# DUF1428 domain-containing protein: nanobody interface notes

Target, DUF1428 domain-containing protein, numbered sequentially: MAKYVDGFVFVVPKDKIAQYKKMAEEGARVWMRYGALEYMECMGEDLVAKEMDGMKPLAFTEMAKAKPNETVWFSFIVYKSRKHRDEVNTKVMEEMNKQKEKYKDVSMPFDMERFAYGGFEVVVEG

Starting design, a nanobody, also numbered sequentially along the chain shown: QVQLVETGGGLVQPGGSLRLSCTASGFTGNPLIATWYRQAPGKQRELVAVIFAIALSINYTDSVRGRFTISRDNTKNMVYLQMNSLKPEDTAVYYCNVNVQGSWGQGTQVTVSS

Predicted structure:
């Protein structure tokens, strides 16, 4: 069965990076505990799109509608299969339901309207 | 082909409570994002509450924090919004969404008035 990936693109204000990193560390702990193969939270660093003969590729900053004071994040979680992804995510949701106090009323450091999320089938692995 | 059906709205006096329900069908897997939005007449749709499992976060817009509670029943694919201490400014059509679907349900009307 092909591996599966949950992928995410979003923005975090520069002054909220430390807050988001703490949230991401807890996310990594929980997903890895329930069997994810990899959990990566990646902050954009080299995102300037190179122009070539008047043609400019779409930049991640444009896709994410990032403002000058924001960082773009590309994050992903790897699973053994689509079925495994659904199983892991169900267990994570169950933990959140059991521990609502732990996760309640945390101000999120990013704009939900500029948050992209989706599932991807791995079609080539190197 | 995801279908979203919101129920539980109605007319209530200020200070009252309502519980909204959201049924999501026509998809497979367990969504990691559950949201409630609302839209008052003449205003843009705004986020009210979110379970954002990807970031292990349950969050609310400031105007409802402490009064509204979003929850989810993983076994029934149901999303809820418990609304307490309702105010006239909470009057709106309420919409749910799961995993940021591109289409919306019909919504459920909440009216808070004396």

No measured affinities support anything below: the structures, contacts and binding outcomes are all computed predictions.

## Round 1: N30->S, I54->H

The mutations N30->S in CDR1 and I54->H in CDR2 were together predicted to be harmless, scoring about level with the starting design, which remained the running best. N30 had hydrogen-bonded to the target's T90, and S30 kept that bond. I54 had packed against the target's F8, F115 and Y117. H54 held on to F8 and F115, lost Y117, and formed hydrogen bonds to Y20 and E41. Those new polar contacts may have made up for the lost greasy one.

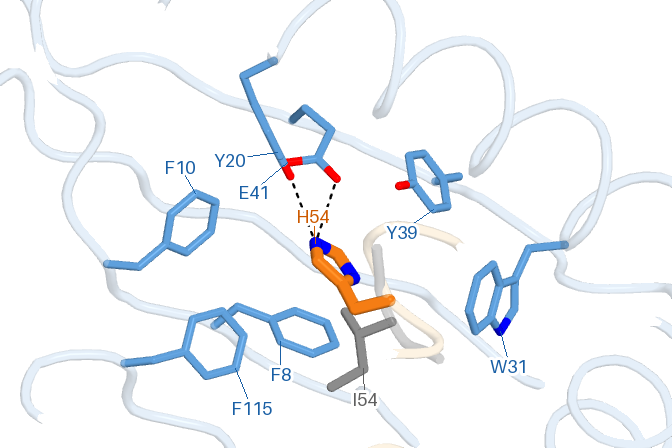
Close-up of I54->H, with the old side chain in gray, the new one in orange and target residues including F8, Y20, E41 and F115 in blue. Only one of the repeated predictions is pictured each time, with dashes for its possible hydrogen bonds; only those that persist from model to model count as bonds in the text.

## Round 2: G29->F, I54->N, A55->L

Combining G29->F in CDR1 with I54->N and A55->L in CDR2 was predicted to be strongly harmful, so none of the three was kept. In the running best, G29 sat near the target's R82 and D86 with little contact, I54 packed on F8, F115 and Y117, and A55 lay against F110. The model could not place the variant reliably, so its new contacts are unknown. Leucine is much bulkier than alanine and may have crowded position 55, but the round does not separate the three mutations.

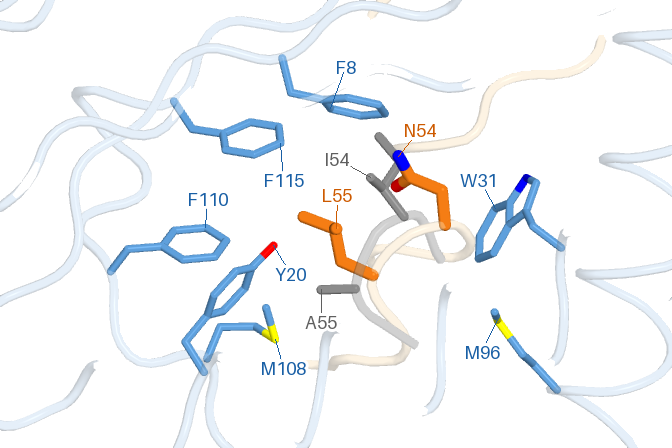
Close-up of I54->N and A55->L, with target residues including F8, W31, F110 and F115.

## Round 3: T28->I, L56->I, I58->G

With T28->I in CDR1 and L56->I and I58->G in CDR2, the design scored far below the running best, which stayed unchanged. T28 had hydrogen-bonded to the target's R82. L56 had filled a pocket formed by E26, G27, V30, W31, M96 and Y103. I58 had packed on M96, while its backbone bonded to the backbones of Y103 and D105. No dependable pose came back for the variant. One plausible factor is that glycine has no side chain to cover M96, though the other two mutations could also have contributed.

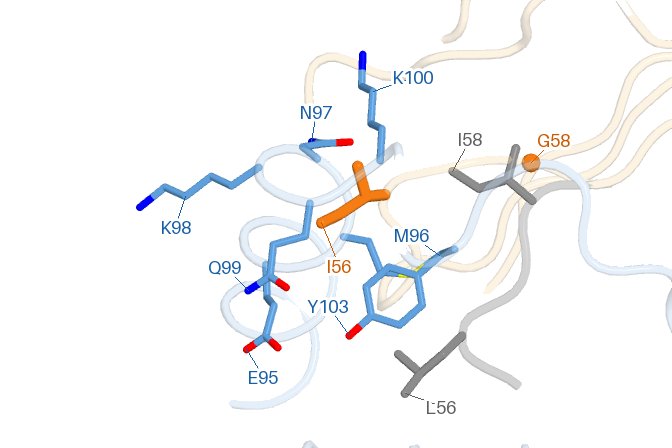
Close-up of L56->I and I58->G, laid onto the earlier design's pose, with target residues including M96, K100 and Y103.

## Round 4: A34->V, F52->N, G102->S

A34->V in CDR1, F52->N in CDR2 and G102->S in CDR3 were jointly predicted to be harmless, and the running best was retained. Positions 34 and 102 had no steady contact with the target before or after. F52 had packed on the target's M108, F110, M112 and F115, whereas N52 kept only M108. Nearby, the binder's I33 picked up M112. That one gain hardly seems to balance the contacts lost at position 52, so the contacts do not really explain the level result.

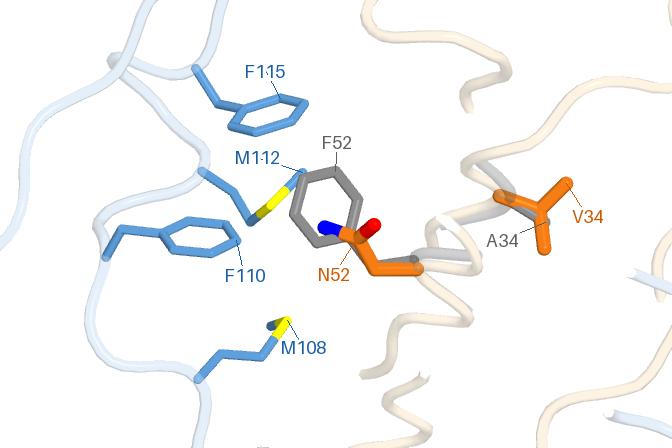
Close-up of F52->N and A34->V, with target residues M108, F110, M112 and F115.

## Round 5: A53->S, I54->P, N99->D

A53->S and I54->P in CDR2, joined by N99->D in CDR3, gave a variant expected to be a much weaker binder, and it was dropped. In the running best, A53 touched the target's M93, I54 packed on F8, F115 and Y117, and N99 packed on Y117. The variant had no trustworthy placement, so it is unclear what the replacements touched. D99 added a negative charge beside Y117, but this round alone cannot show whether that mattered.

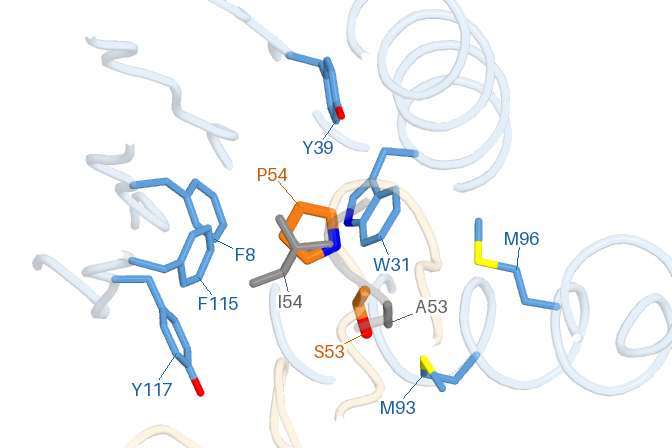
Close-up of I54->P and A53->S, with target residues including F8, M93, F115 and Y117.

## Round 6: A53->S, I54->P

The CDR2 pair A53->S and I54->P, this time with N99 intact, was again predicted to be strongly harmful, and the running best stood. The charge at position 99 was therefore not needed for the poor result. The same contacts were at stake: A53 on the target's M93, and I54 on F8, F115 and Y117. Once more the model found no reliable pose. Proline is smaller and less flexible than isoleucine, which may be why it did not suit position 54. Serine's share remains unresolved.

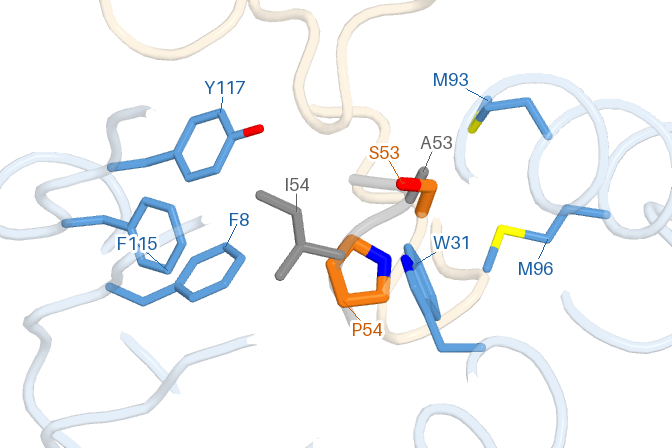
Close-up of I54->P and A53->S, with target residues including W31, M93, F115 and Y117.

## Round 7: I33->V, I54->M

I33->V in CDR1 plus I54->M in CDR2 scored about even with the running best and was not carried forward. I33 had packed on the target's F115 and Y117, and the smaller V33 kept only Y117. M54 held all three of isoleucine's partners, F8, F115 and Y117, as might be expected of another greasy side chain. Elsewhere, the backbone of the binder's V98 gained a hydrogen bond to Y117, while A53 lost its contact with M93.

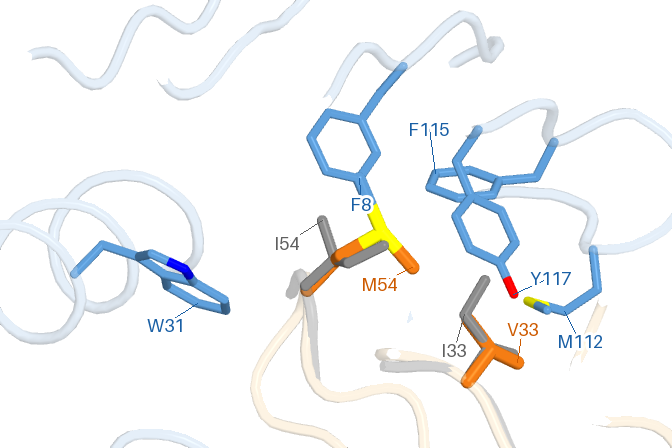
Close-up of I54->M and I33->V, with target residues including F8, M112, F115 and Y117.

## Round 8: L32->V, A53->F

L32->V in CDR1 and A53->F in CDR2 were together predicted to be helpful, and this design became the running best. A53 had reached only the target's M93. F53 packed on W31, N89, V92, M93 and M96, probably because a large aromatic ring covers far more greasy surface than a methyl group. V32 kept Y117 and gained F115, but gave up L32's contacts with N89 and M93. The N30 bond to T90 and the A55 contact with F110 were also lost. The two mutations were not tested apart.

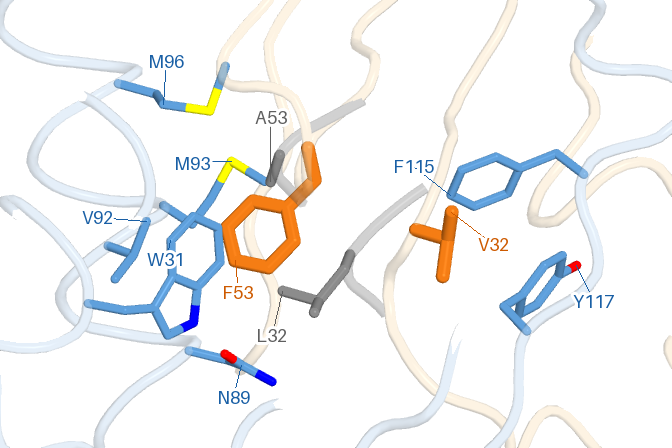
Close-up of A53->F and L32->V, with target residues including W31, N89, M93 and Y117.

## Round 9: N30->E, F52->I, I58->L

N30->E in CDR1, with F52->I and I58->L in CDR2, scored below the running best, which was kept. N30 now hydrogen-bonded to the target's D6 and also packed on D6 and R85. E30 made only loose contact with R85, D86 and N89. I52 kept M108, F110 and M112 but lost F115, and L58 preserved every contact of I58. A negative charge close to the acidic D86 may have been unfavorable, though F52->I could also have played a part.

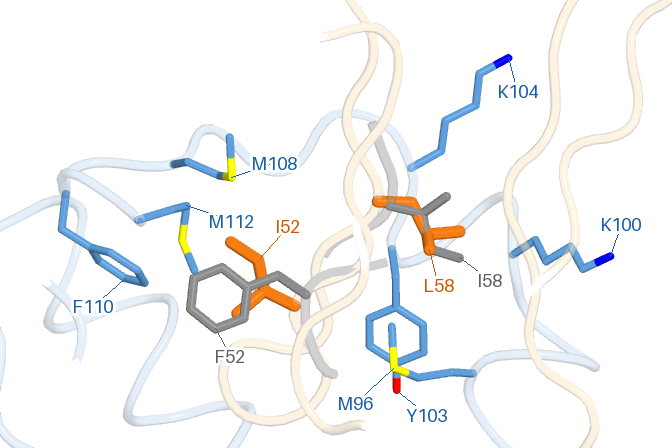
Close-up of I58->L and F52->I, with target residues including M96, Y103, M108 and F110.

## Round 10: P31->L, A34->V, I54->F

P31->L and A34->V in CDR1, together with I54->F in CDR2, gave a predicted stronger binder, which replaced the running best. I54 had packed on the target's F8, W31 and F115. F54 kept F8 and W31, lost F115, and added D6, I77 and Y117, perhaps because the larger aromatic side chain could reach more of the surface. L31 only grazed M93, and V34 made no steady contact. The binder's T69 and R72 lost their contacts with K100 and N97. Position 54 changed most at the interface, but the gain belongs to the set.

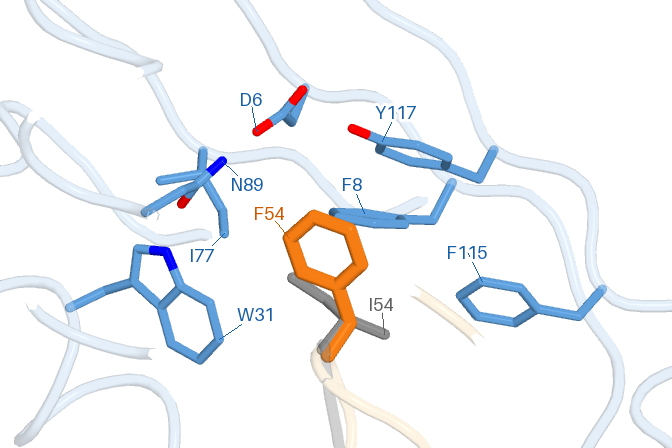
Close-up of I54->F, with target residues including D6, F8, W31, I77 and Y117.

## Round 11: V50->I, I51->V, I58->V

Three conservative CDR2 mutations, V50->I, I51->V and I58->V, were predicted to be strongly harmful as a set, and the running best did not change. V50 had packed on the target's M108 and M112, and I51 had only brushed M96. I58 had packed on M96 and K100, with backbone bonds to Y103 and D105. The model lost confidence in where the variant sat. All three changes swapped one greasy side chain for another of similar size, so the old contacts do not explain such a large drop.

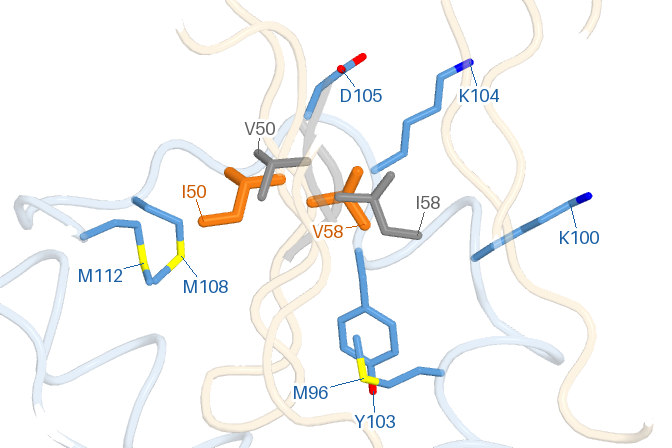
Close-up of I58->V and V50->I, with target residues including M96, K100, M108 and M112.

## Round 12: I58->E, G102->S

The pair I58->E in CDR2 and G102->S in CDR3 scored far below the running best and was set aside. I58 had packed its greasy side chain on the target's M96 and K100. G102 had no steady contact, and G102->S had already appeared in a level-scoring set. No firm pose emerged for the variant. A likely reason is that glutamate's charge was poorly suited to the space against M96, even with the positively charged K100 nearby.

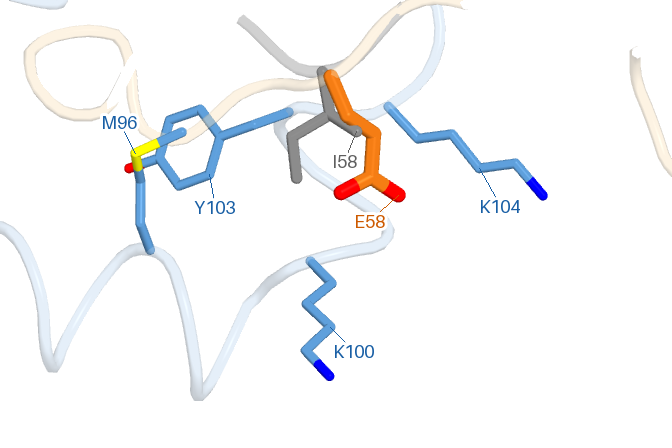
Close-up of I58->E, laid onto the earlier design's pose, with target residues M96, K100, Y103 and K104.

## Round 13: F52->G, L56->K

F52->G and L56->K, both in CDR2, made for a much weaker expected binder, so the running best was retained. F52 had packed on the target's M108, F110, M112 and F115, and glycine offers no side chain to replace it. L56 had packed on E26, V30, W31, M96 and Y103. Lysine put a positive charge into that largely greasy pocket, which may have outweighed any attraction to E26. With no reliable pose and no separate test, the blame cannot be divided.

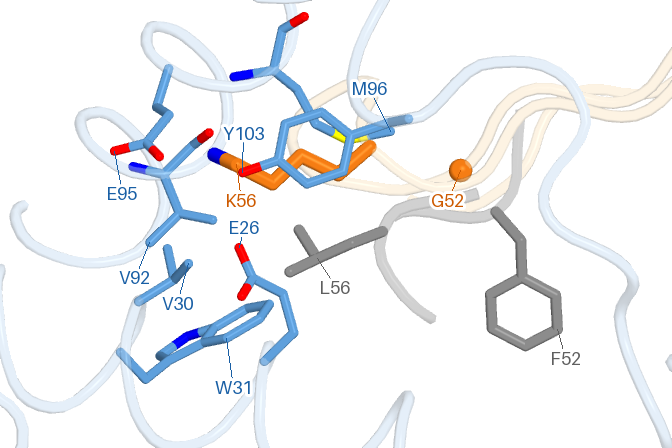
Close-up of L56->K and F52->G, laid onto the earlier design's pose, with target residues including E26, V30, W31 and M96.

## Round 14: V50->I, L56->V

V50->I and L56->V in CDR2 were together predicted to be harmful, and neither was adopted. I50 kept the target's M112 but lost M108. V56 kept M96 and Y103 but lost E26, V30 and W31, as might be expected of a smaller side chain. The whole pose also shifted, and F53 came away from N89, V92 and M93. New hydrogen bonds from T28 to R82 and from N30 to T90 evidently did not make up for this.

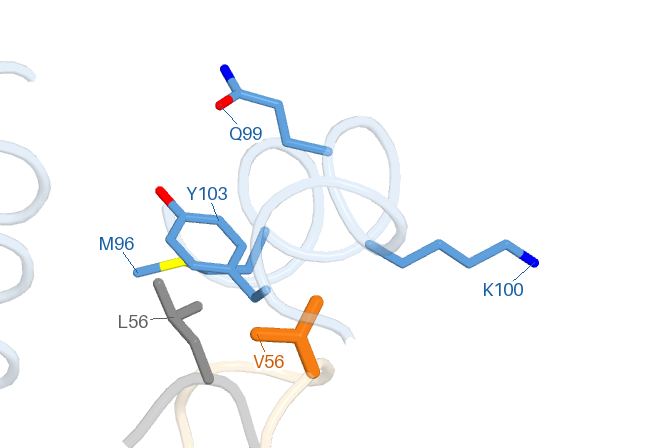
Close-up of L56->V, with the old binder laid onto the new pose and target residues M96, Q99, K100 and Y103.

## Round 15: F52->L, F54->L

F52->L and F54->L, two CDR2 mutations, were jointly predicted to be helpful and became part of the running best. L52 kept the target's F110 and F115 but gave up M108 and M112. L54 kept F8, gained F10 and F115, and let go of D6, W31, I77 and Y117. N30 now hydrogen-bonded to T90 and to the backbone of D86, and V32 gained M93. Leucine is smaller than phenylalanine yet still greasy, so the pair may have fitted with less crowding. Their separate effects are unknown.

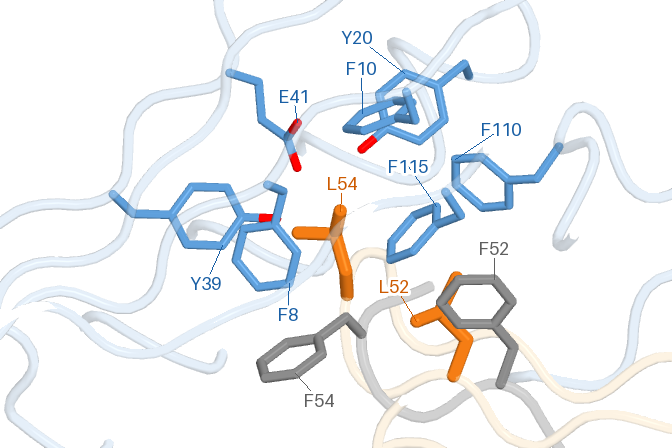
Close-up of F54->L and F52->L, with target residues including F8, F10, F110 and F115.

## Round 16: L54->F, V100->N, G102->S

L54->F in CDR2, with V100->N and G102->S in CDR3, scored far below the running best and was not kept. Here the pose could be read. F54 packed on the target's F8, F10, Y20, W31, F110 and F115, more partners than L54 had. N100 hydrogen-bonded to the backbone of F115, and S102 touched nothing steadily. Meanwhile V50 lost M108, and L56 lost G27 and V30. The bulkier F54 may have disturbed its neighbors, but the contacts alone do not account for so large a fall.

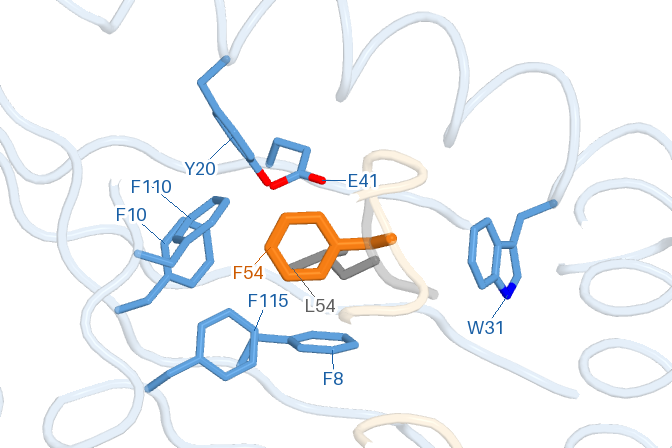
Close-up of L54->F, with target residues including F8, F10, W31, F110 and F115.

## Round 17: L52->F, I58->E

L52->F and I58->E in CDR2 were predicted to be strongly harmful together, and the running best was unchanged. L52 had packed on the target's F110 and F115, and I58 on M96. The variant's position could not be modelled with confidence. Since phenylalanine had occupied position 52 in earlier running bests, the charge placed against M96 is the likelier problem, though this pairing does not prove it.

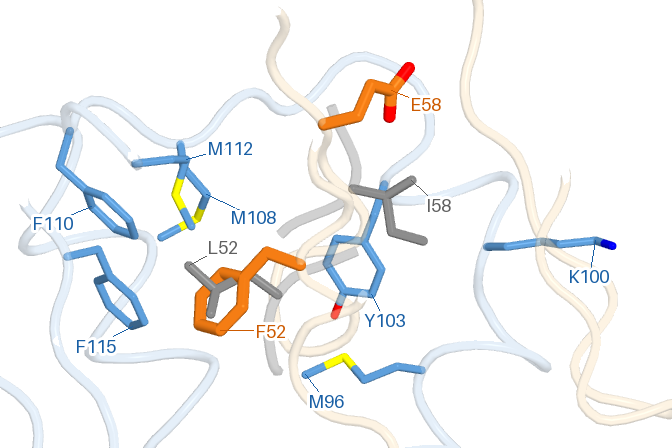
Close-up of L52->F and I58->E, with target residues including M96, Y103, F110 and F115.

## Round 18: L54->F, I58->E

L54->F and I58->E, again both in CDR2, gave a variant expected to bind far more weakly than the running best, and it was discarded. L54 had packed on the target's F8, F10 and F115, and I58 on M96. No dependable pose was obtained. Glutamate at 58 again put a charge where a greasy side chain had been, which probably contributed. The effect of F54 cannot be separated from it.

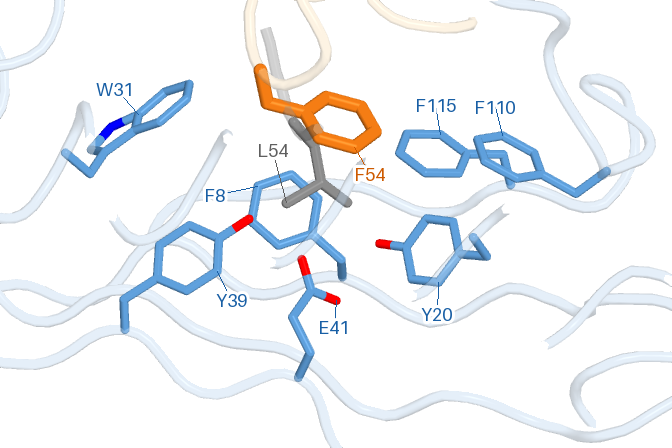
Close-up of L54->F, with target residues including F8, W31, F110 and F115.

## Overall best design

The design from round 15 finished as the overall best, predicted to be a far stronger binder than the start, with moderate confidence in its interface. It carried P31->L, L32->V, A34->V, F52->L, A53->F and I54->L.

Final design: QVQLVETGGGLVQPGGSLRLSCTASGFTGNLVIVTWYRQAPGKQRELVAVILFLALSINYTDSVRGRFTISRDNTKNMVYLQMNSLKPEDTAVYYCNVNVQGSWGQGTQVTVSS

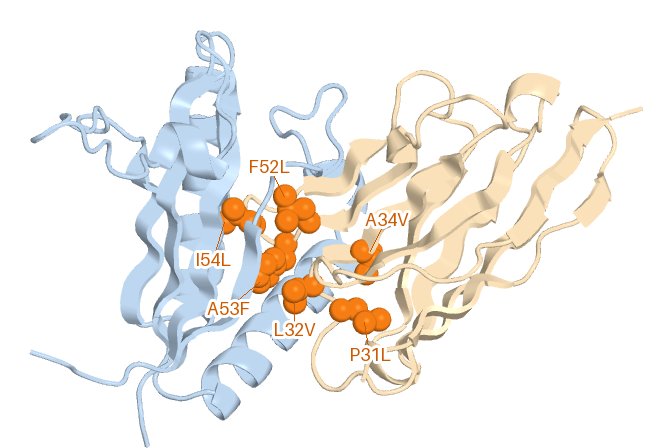
The whole final complex, with the target in pale blue, the binder in pale orange and the side chains that differ from the start as orange spheres.

## What this target wants from a binder

The predictions favor a greasy CDR2 set against the target's aromatic and methionine-rich surface, with a small polar side chain at its edge.

Position 58 gave the most consistent warning. Glutamate there fell far behind with three different partners, and glycine and valine also appeared in failing sets. Isoleucine, against M96, is favored. Leucine kept the same contacts, but only within a weaker set.

At position 56, leucine is favored in the pocket around V30, W31, M96 and Y103. Isoleucine, valine and lysine all came in losing sets, though never alone. Position 50 looks similar: valine stayed, and both sets with isoleucine lost.

Position 53 favors a large aromatic side chain. Phenylalanine reached W31, N89 and M93, although its gain came alongside L32->V.

Positions 52 and 54 favor leucine as a pair, near F8, F10, F110 and F115. Position 54 was tolerant at first, accepting histidine or methionine, but proline is best avoided and asparagine came in a failing set. Phenylalanine there accompanied one gain and later two large losses, so its value seems to depend on its surroundings. Position 52 once accepted asparagine, while glycine and isoleucine came in losing sets.

Position 30 favors a small polar side chain that can hydrogen-bond to T90. Asparagine and serine both did so, while glutamate, near D86, came in a weaker set.

Finally, more contacts did not always mean a better prediction: round 16 gained several at position 54 and still fell far behind.